The target is the bacterial ubiquinone biosynthesis O-methyltransferase.

Target sequence: MLTVDFDRLGVKPGDKVIDIGAGAGRHSFELYRRGADVIAFDQNADELADVEKMFVAMAEVGEVPAGASARVEVGDALNLPYEDATFDVVLISEVLEHVPRDGRAIAELTRILKPGGVAAVTVPRWLPEKICWALSDAYHEVEGGHVRIYRADELAEKLTAAGLEVRGRDHAHALHSPYWWLKCAVGVENNDNPLAKAYHQVLVWDMMKAPWLTRTAEKVLNPVVGKSVVFYLEKPREPSVVKAPR

Starting minibinder: NPSEEEETLFRILYFIFKTLAREAKKSGNPKVVERVKEVFEEVLKELGLGHFLTKEIREELLQ

A model of the two together, with the target as the first chain:
């Protein structure tokens, strides 16, 4: 399931794109299908090895347009190994909540974005995530887990302070919120609850078939219980006067 | 008078939280049942729906 709407973001063939915190690569694969030049960036080398195999397979079966490219890079979002103004599109999805020095990560993603470029930032939404934290300590007290829950206005202020303009805001994954609330209520490691198992099958069906019923229900419910908040951002074009590099 | 949208949202949230309480109780997780009630009240307050929370509704939530 994609968290970001790449049509709304404005991804075009030939765009130079980075997926910061690519994980298993779901967003990177879609960017590649759209004809972008994709870097899947993550600290988890084992996951990126699988992502790289998928990029190769996609090219071999003709799933991607001619001229598209994709590669992986292992690294740290606090020190991105790219020059200023390198990318047309920057994506960072479900990463910043894990990063104690989020201001540094936001400064880095902003630095590498071209003037006039676009970005998408996604994090867990305050209210649905707060419910999980309140119902279950085990849900969030894990090594490498979430260090914060953002209020949407708090994150918007950090992004604008870094020089990005908020073009829009959306929510995603509303159908997943009740599932995780239920898992927290019965115990996150309890795999025997019949209702949680039945609901999980509905989520699998939604993921595999994208049925009209579940897709419509998610759109209606996203404004209230959407599990993720999505920021659509733009780095302002500079005036006709070019500033000195730093 | 609450709007039709507010009442619909309240009913959806009430159904969800009543279900969470029931399933926590059935799964031998009774400390979470009281947390569910507390969380529901906070959620309604955050959303401006606290006026729907009658004494009867609070009592039903733990059944």
């Amino acid at each position: 399931m994609l968290t970001v709407d790449f049509d709304r973001l404005g991804v075009k063939p030939g765009d130079k794109v980075i997926d910061i915190g690519a994980g298993a690569g779901r967003h990177s694969f879609e960017l590649y299908r759209r004809g972008a030049d994709v870097i899947a960036f993550d600290q988890n080398a084992d996951e990126l090895a699988d992502v790289e195999k998928m990029f190769v397979a996609m090219a071999e079966v003709g799933e991607v347009p001619a001229g598209a490219s994709a590669r992986v890079e292992v690294g740290d979002a606090l020190n991105l190994p790219y020059e200023d103004a390198t990318f047309d599109v920057v994506l960072i999805s479900e990463v910043l909540e894990h990063v104690p020095r989020d201001g540094r990560a936001i400064a880095e993603l902003t630095r590498i974005l071209k003037p006039g470029g676009v970005a998408a930032v996604t994090v867990p939404r305050w209210l649905p995530e707060k419910i999980c934290w309140a119902l279950s300590d085990a849900y969030h007290e894990v090594e490498g887990g979430h260090v914060r829950i953002y209020r949407a206005d708090e994150l918007a202020e950090k992004l604008t302070a870094a020089g990005l303009e908020v073009r829009g805001r959306d929510h995603a994954h509303a159908l997943h919120s009740p599932y995780w609330w239920l898992k927290c209520a019965v115990g996150v490691e309890n795999n025997d609850n019949p209702l949680a198992k039945a609901y999980h099958q509905v989520l699998v069906w939604d993921m595999m078939k994208a049925p009209w019923l579940t897709r419509t229900a998610e759109k209606v419910l996203n404004p209230v219980v959407g599990k993720s908040v999505v920021f659509y951002l733009e780095k302002p074009r500079e005036p006709s006067v070019v500033k000195a590099p730093r | 008078n609450p709007s039709e949208e507010e009442e619909t949202l309240f009913r959806i949230l009430y159904f969800i939280f009543k279900t969470l309480a029931r399933e926590a109780k059935k799964s031998g997780n009774p400390k979470v049942v009281e947390r569910v009630k507390e969380v529901f009240e906070e959620v309604l307050k955050e959303l401006g729906l606290g006026h729907f929370l009658t004494k009867e509704i609070r009592e039903e939530l733990l059944q």

Every structure and outcome here is a computed prediction about the interface, not a measurement.

## Design 1: Ile16 and Ala24

We begin in the binder's first helix, with valine in place of Ile16 and isoleucine in place of Ala24. Predicted binding is far weaker. Originally, Ile16 rests against target Trp181 and Ala24 against target Ala185, but now the binder has no reliable placement. Shortening one side chain may loosen the fit, or enlarging the other may crowd it.

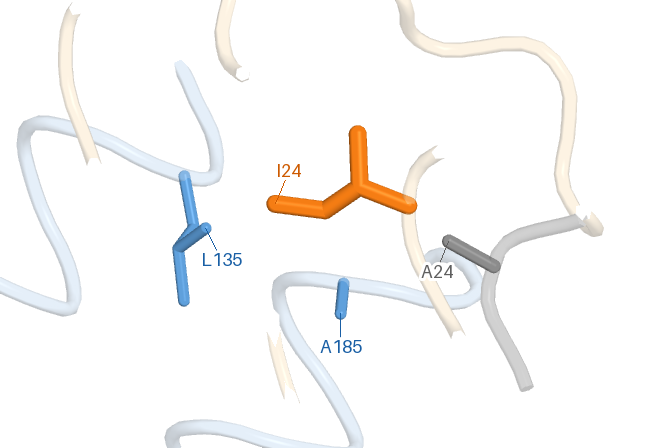
Isoleucine in place of Ala24 near target Leu135 and Ala185, with the old side chain gray, the new one orange and the target's residues blue. The close-ups each come from a single predicted structure, whose polar contacts are dashed; the description keeps to bonds found in a majority of the models.

## Design 2: Val39 and Glu46

On the second helix, we try leucine in place of Val39 and glutamine in place of Glu46. This design underperforms in silico. Leucine extends valine's contact with target Ile131 to Ala134 and Leu135. Neutral glutamine, however, gives up the salt bridge to target Arg151 and only grazes Trp126 and Leu127. The lost charge may outweigh the added packing.

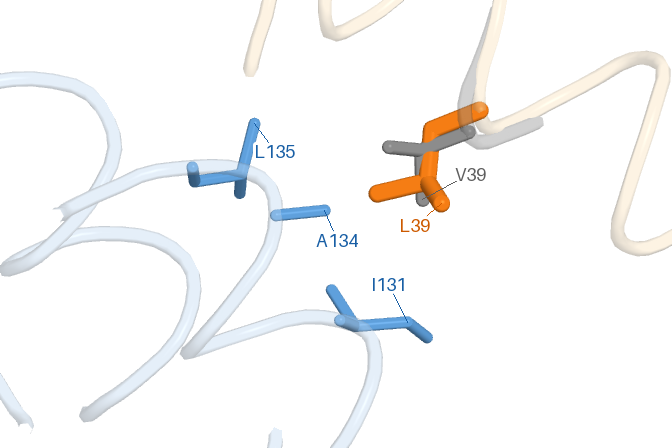
Leucine in place of Val39, with target Ile131, Ala134 and Leu135.

## Design 3: Leu9 and Arg35

Next come valine in place of Leu9, in the first helix, and valine in place of Arg35, in the second. Predicted affinity falls. Position 9 still meets target Val224. Position 35 trades a light brush along target residues 134 to 137 for packing against Leu135. These contacts don't explain the drop.

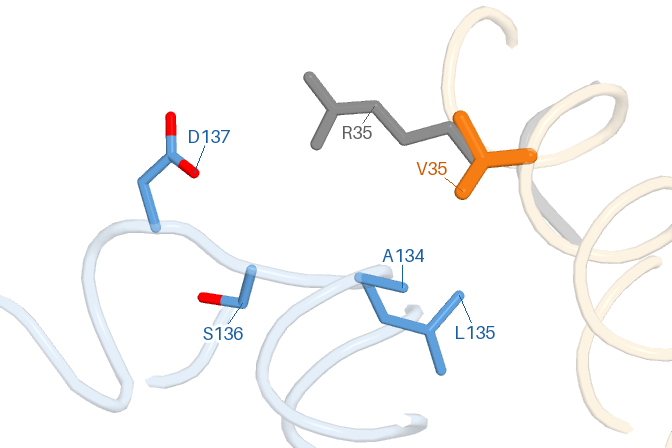
Valine in place of Arg35, with target Ala134, Leu135, Ser136 and Asp137.

## Design 4: Phe17 and Val32

With methionine in place of Phe17 and isoleucine in place of Val32, one on each helix, the design ranks far lower. Phe17 lies against target Ile131, which methionine hardly reaches. Val32 sits against target Ala185, while isoleucine only skims it and Leu135. Both swaps remain hydrophobic, so shape seems to matter.

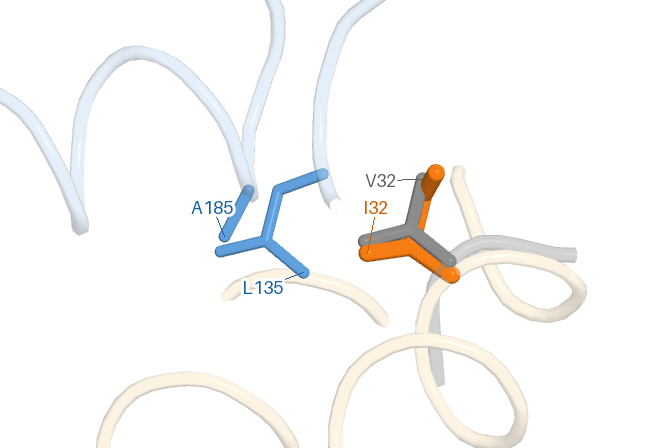
Isoleucine in place of Val32, with target Leu135 and Ala185.

## Design 5: Glu23 and Glu46

Phenylalanine in place of Glu23, on the first helix, comes with serine in place of Glu46. The pair is predicted to be strongly deleterious. Glu23 lies along target Leu182 and Leu195 and hydrogen bonds to Asn193, while Glu46 pairs with target Arg151. Phenylalanine cannot make that hydrogen bond, nor serine that salt bridge, which may be why the binder's position becomes uncertain.

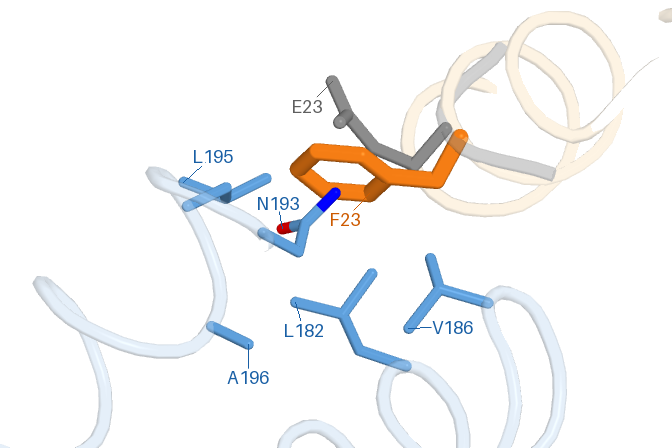
Phenylalanine in place of Glu23, laid onto the earlier pose near target Leu182, Asn193 and Leu195.

## Design 6: Leu20 and Val39

Now take arginine in place of Leu20, in the first helix, and isoleucine in place of Val39. Predicted affinity falls steeply. Leu20 nestles among target Trp181, Leu182 and Ala185, and Val39 meets target Ile131. The variant has no dependable docking arrangement. Burying a charge in that greasy patch is the likelier problem, though neither swap is tested alone.

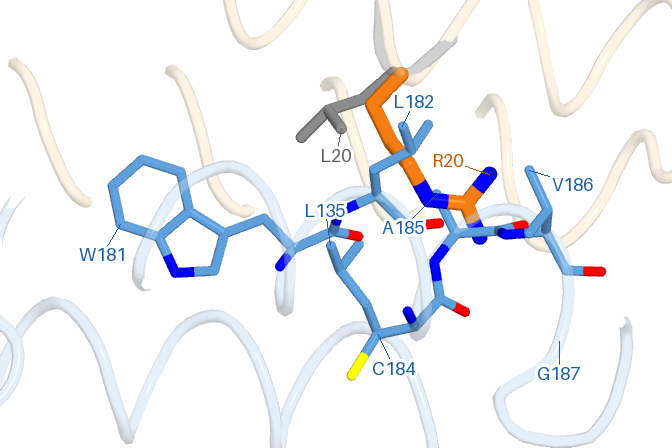
Arginine in place of Leu20, laid onto the earlier pose near target Trp181, Leu182 and Ala185.

## Design 7: Val32 and Arg35

Here the second helix carries isoleucine in place of Val32 and glutamate in place of Arg35. It underperforms badly in silico. Val32 normally meets target Ala185 and Arg35 lies near target Asp137, but this complex cannot be modelled with confidence. Glutamate might repel that aspartate. Isoleucine at 32 is also suspect, since design 4 shares it.

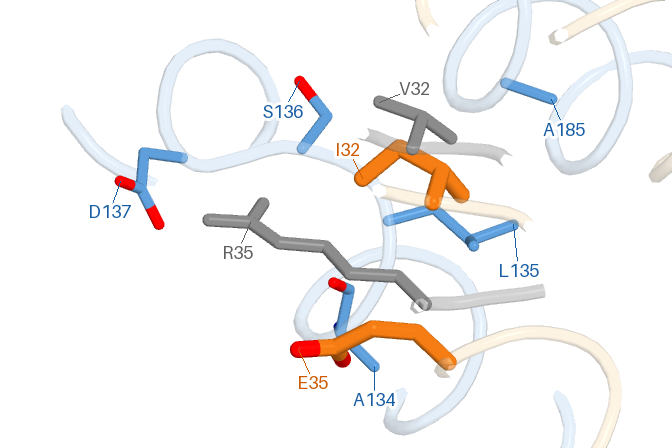
Isoleucine in place of Val32 and glutamate in place of Arg35, with target Leu135, Asp137 and Ala185.

## Design 8: Glu23 and Ala24

Aspartate in place of Glu23 and leucine in place of Ala24 make predicted binding much weaker. No trustworthy arrangement emerges. Aspartate keeps the charge but may be too short to reach target Asn193. Leucine, like isoleucine in design 1, may be too bulky where alanine meets target Ala185.

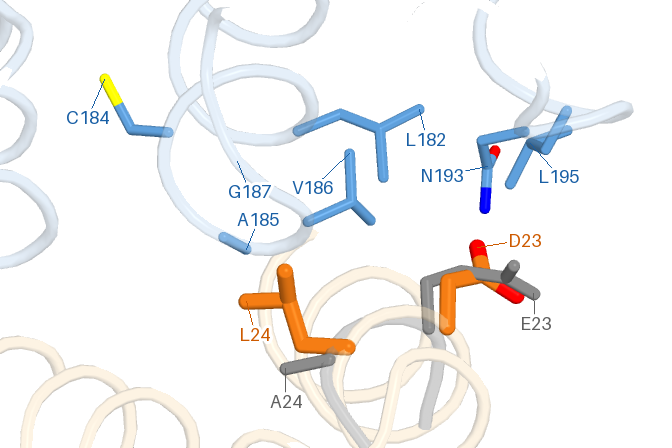
Aspartate in place of Glu23 and leucine in place of Ala24, laid onto the earlier pose near target Leu182, Ala185 and Asn193.

## Design 9: Ser27 and Glu46

We put alanine in place of Ser27, late in the first helix, and aspartate in place of Glu46. Together they are predicted to be about neutral. Alanine keeps serine's contact with target Val186. Aspartate leaves target Leu127 and Arg151 but forms a salt bridge with Lys130, so an acid here can apparently use either positive partner. The starting sequence remains the best design so far.

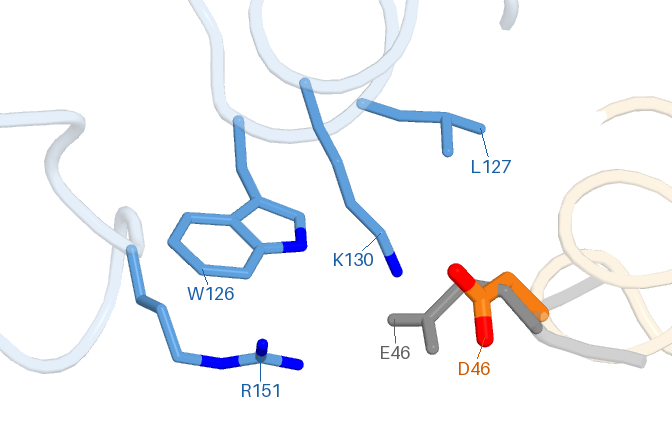
Aspartate in place of Glu46, with target Trp126, Leu127, Lys130 and Arg151.

## Design 10: Leu20 and Glu23

This design has isoleucine in place of Leu20 and alanine in place of Glu23, and it ranks lower. Isoleucine holds target Trp181 and Leu182 but loses Ala185. Alanine gives up target Asn193 and Leu195 and scarcely reaches Leu182. Binder residues Ile12, Ile16 and Phe17 gain contacts with target Leu221, Pro178 and Trp181 respectively, apparently too little to compensate.

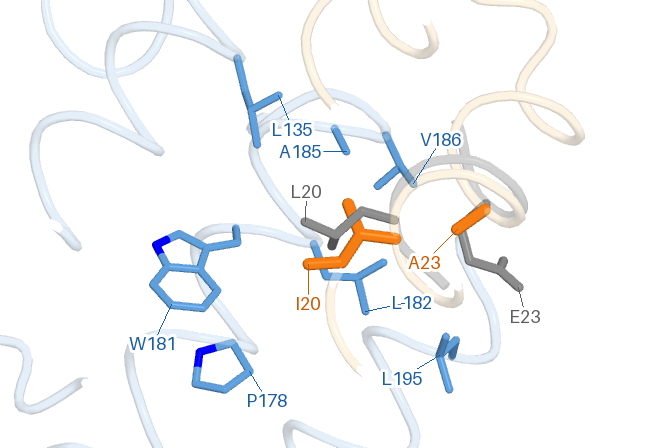
Isoleucine in place of Leu20 and alanine in place of Glu23, with target Trp181, Leu182, Ala185 and Leu195.

## Design 11: Ile12 and Val43

Methionine in place of Ile12, on the first helix, joins alanine in place of Val43, on the second. Predicted affinity rises. Ile12 has no lasting target contact, whereas the longer, flexible methionine reaches target Leu221. Alanine keeps target Leu127 but releases Ile131, and the binder's Arg35 gains a salt bridge to target Asp137. Either swap could contribute, and both carry forward.

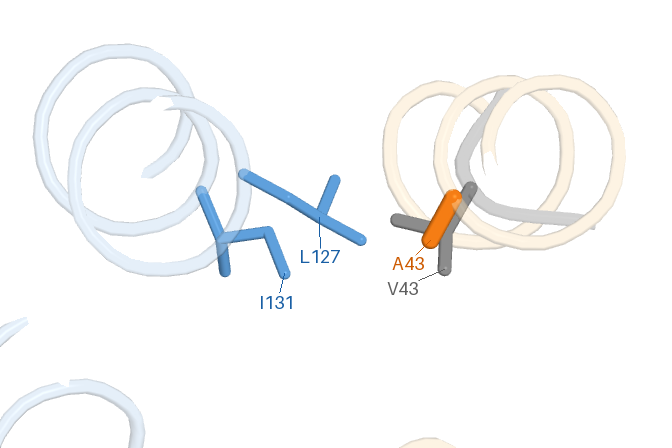
Alanine in place of Val43, with target Leu127 and Ile131.

## Design 12: Leu20 and Val32

We return to isoleucine in place of Leu20, now with methionine in place of Val32. This outperforms the best design so far in silico. Isoleucine again loses target Ala185, but methionine spans both Ala185 and Leu135, perhaps because an unbranched chain fits more easily. As in design 10, binder Ile16 gains target Pro178 and binder Phe17 gains target Trp181.

There are trades. The binder's Arg35 exchanges its salt bridge for a hydrogen bond to the target's Ala134 backbone. Binder Asn29 loses a hydrogen bond to the target's Val186 backbone, and binder Val36 leaves target Leu135. Both swaps stay, and isoleucine's presence here points toward losing Glu23 as the trouble in design 10.

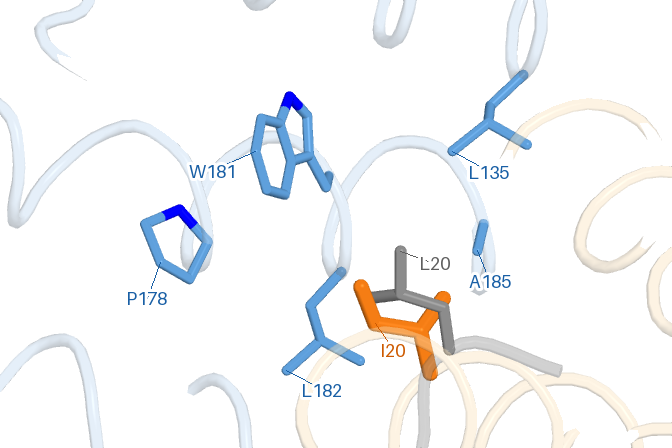
Isoleucine in place of Leu20, with target Leu135, Pro178, Trp181, Leu182 and Ala185.

## Design 13: Ser27 and Lys37

With glutamine in place of Ser27 and, in the second helix, glycine in place of Lys37, predicted binding is stronger. Serine by now only brushes the target. The longer glutamine lies against target Val186 and hydrogen bonds to its backbone and to Asn190. Binder Leu13 also gains target Trp181. Position 37 has no steady contact before or after, making glutamine the likelier contributor. We keep both.

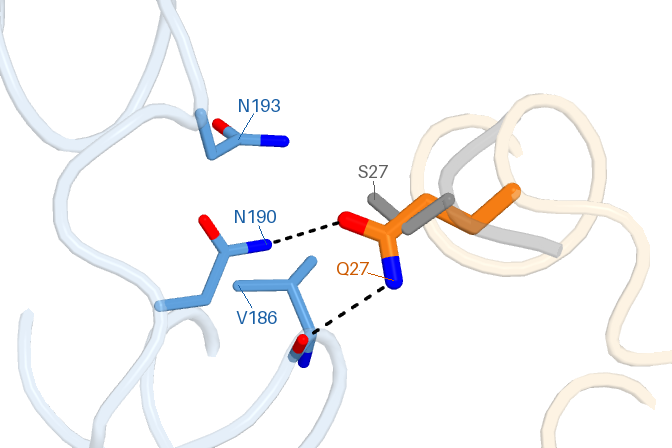
Glutamine in place of Ser27, with target Val186, Asn190 and Asn193.

## Design 14: Glu4 and Glu23

Alanine in place of Glu4, early in the first helix, accompanies alanine in place of Glu23. The design ranks far below the best design so far, and its placement is unresolved. Glu4 has no regular target partner, so suspicion falls on losing Glu23's contacts with target Leu182, Leu195 and Asn193.

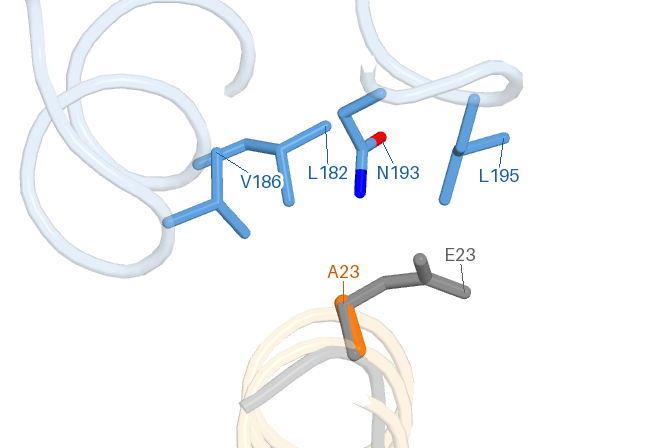
Alanine in place of Glu23, laid onto the earlier pose near target Leu182, Val186, Asn193 and Leu195.

## Design 15: Glu5 and Asn29

Leucine in place of Glu5, in the first helix, and aspartate in place of Asn29, in the connecting loop, leave predicted affinity essentially unchanged. Neither position consistently engages the target before or after, which may explain the tolerance. Neither swap is kept.

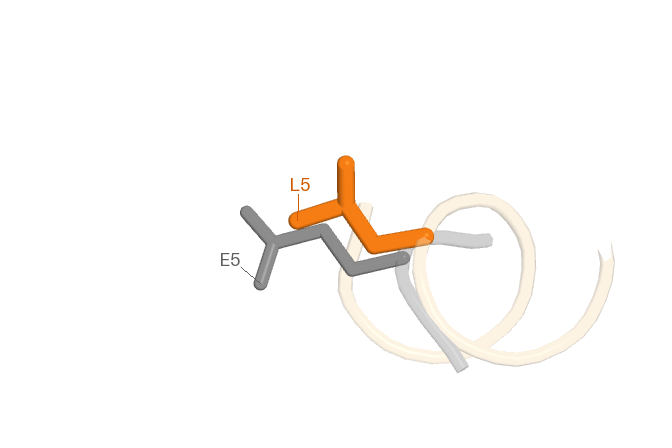
Leucine in place of Glu5, with no target residue close enough to draw.

## Design 16: Leu9 and Lys26

Glutamine in place of Leu9 and glutamine in place of Lys26, both on the first helix, rank about level with the best design so far. Position 9 keeps target Val224 and adds a hydrogen bond to the Val220 backbone, while position 26 still has no steady contact. Binder Met12 gains target Ala217 and Val220, and binder Leu13 shifts from target Trp181 to Val225. But binder Gln27 loses its hydrogen bonds, so gains and losses may cancel. These swaps are not kept.

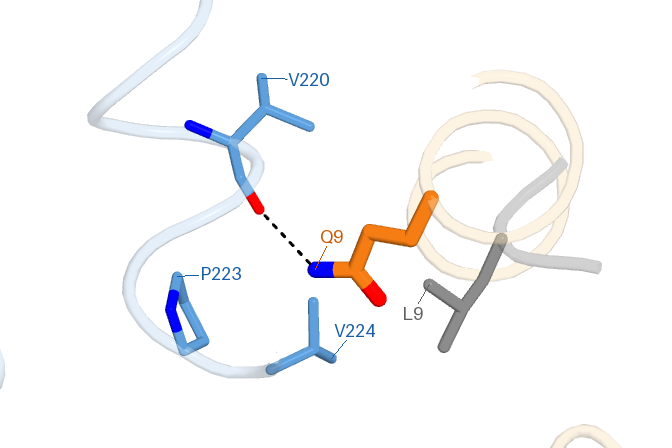
Glutamine in place of Leu9, with target Val220, Pro223 and Val224.

## What this target wants

Design 13 is the best overall. It carries Met12, Ile20, Gln27, Met32, Gly37 and Ala43, and ranks far above the start, with a confidently modelled interface.

Final sequence: NPSEEEETLFRMLYFIFKTIAREAKKQGNPKMVERVGEVFEEALKELGLGHFLTKEIREELLQ

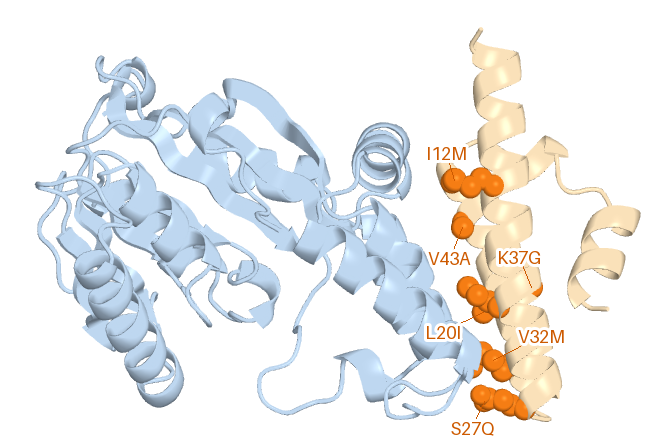
The final complex, with the target pale blue, the binder pale orange and side chains that differ from the start as orange spheres.

The predictions favor a hydrophobic face across both binder helices. On the first, Leu13, Ile16, Phe17 and Ile20 gather around target Trp181, while Leu9 and Met12 reach target Val224 and Leu221. On the second, Met32, Val39 and Leu47 cover target Ala185, Leu135, Ile131 and Leu127.

Around that face, they favor polar side chains with enough reach: glutamate at 23 for target Asn193, glutamine at 27 for target Val186 and Asn190, arginine at 35 near target Ala134, and an acid at 46 for target Arg151 or Lys130.

They disfavor replacing Glu23 or Phe17, bulk at 24, arginine at 20, isoleucine at 32, and removing the acid at 46 or the arginine at 35. Because every swap comes paired with another, each of these preferences remains an inference.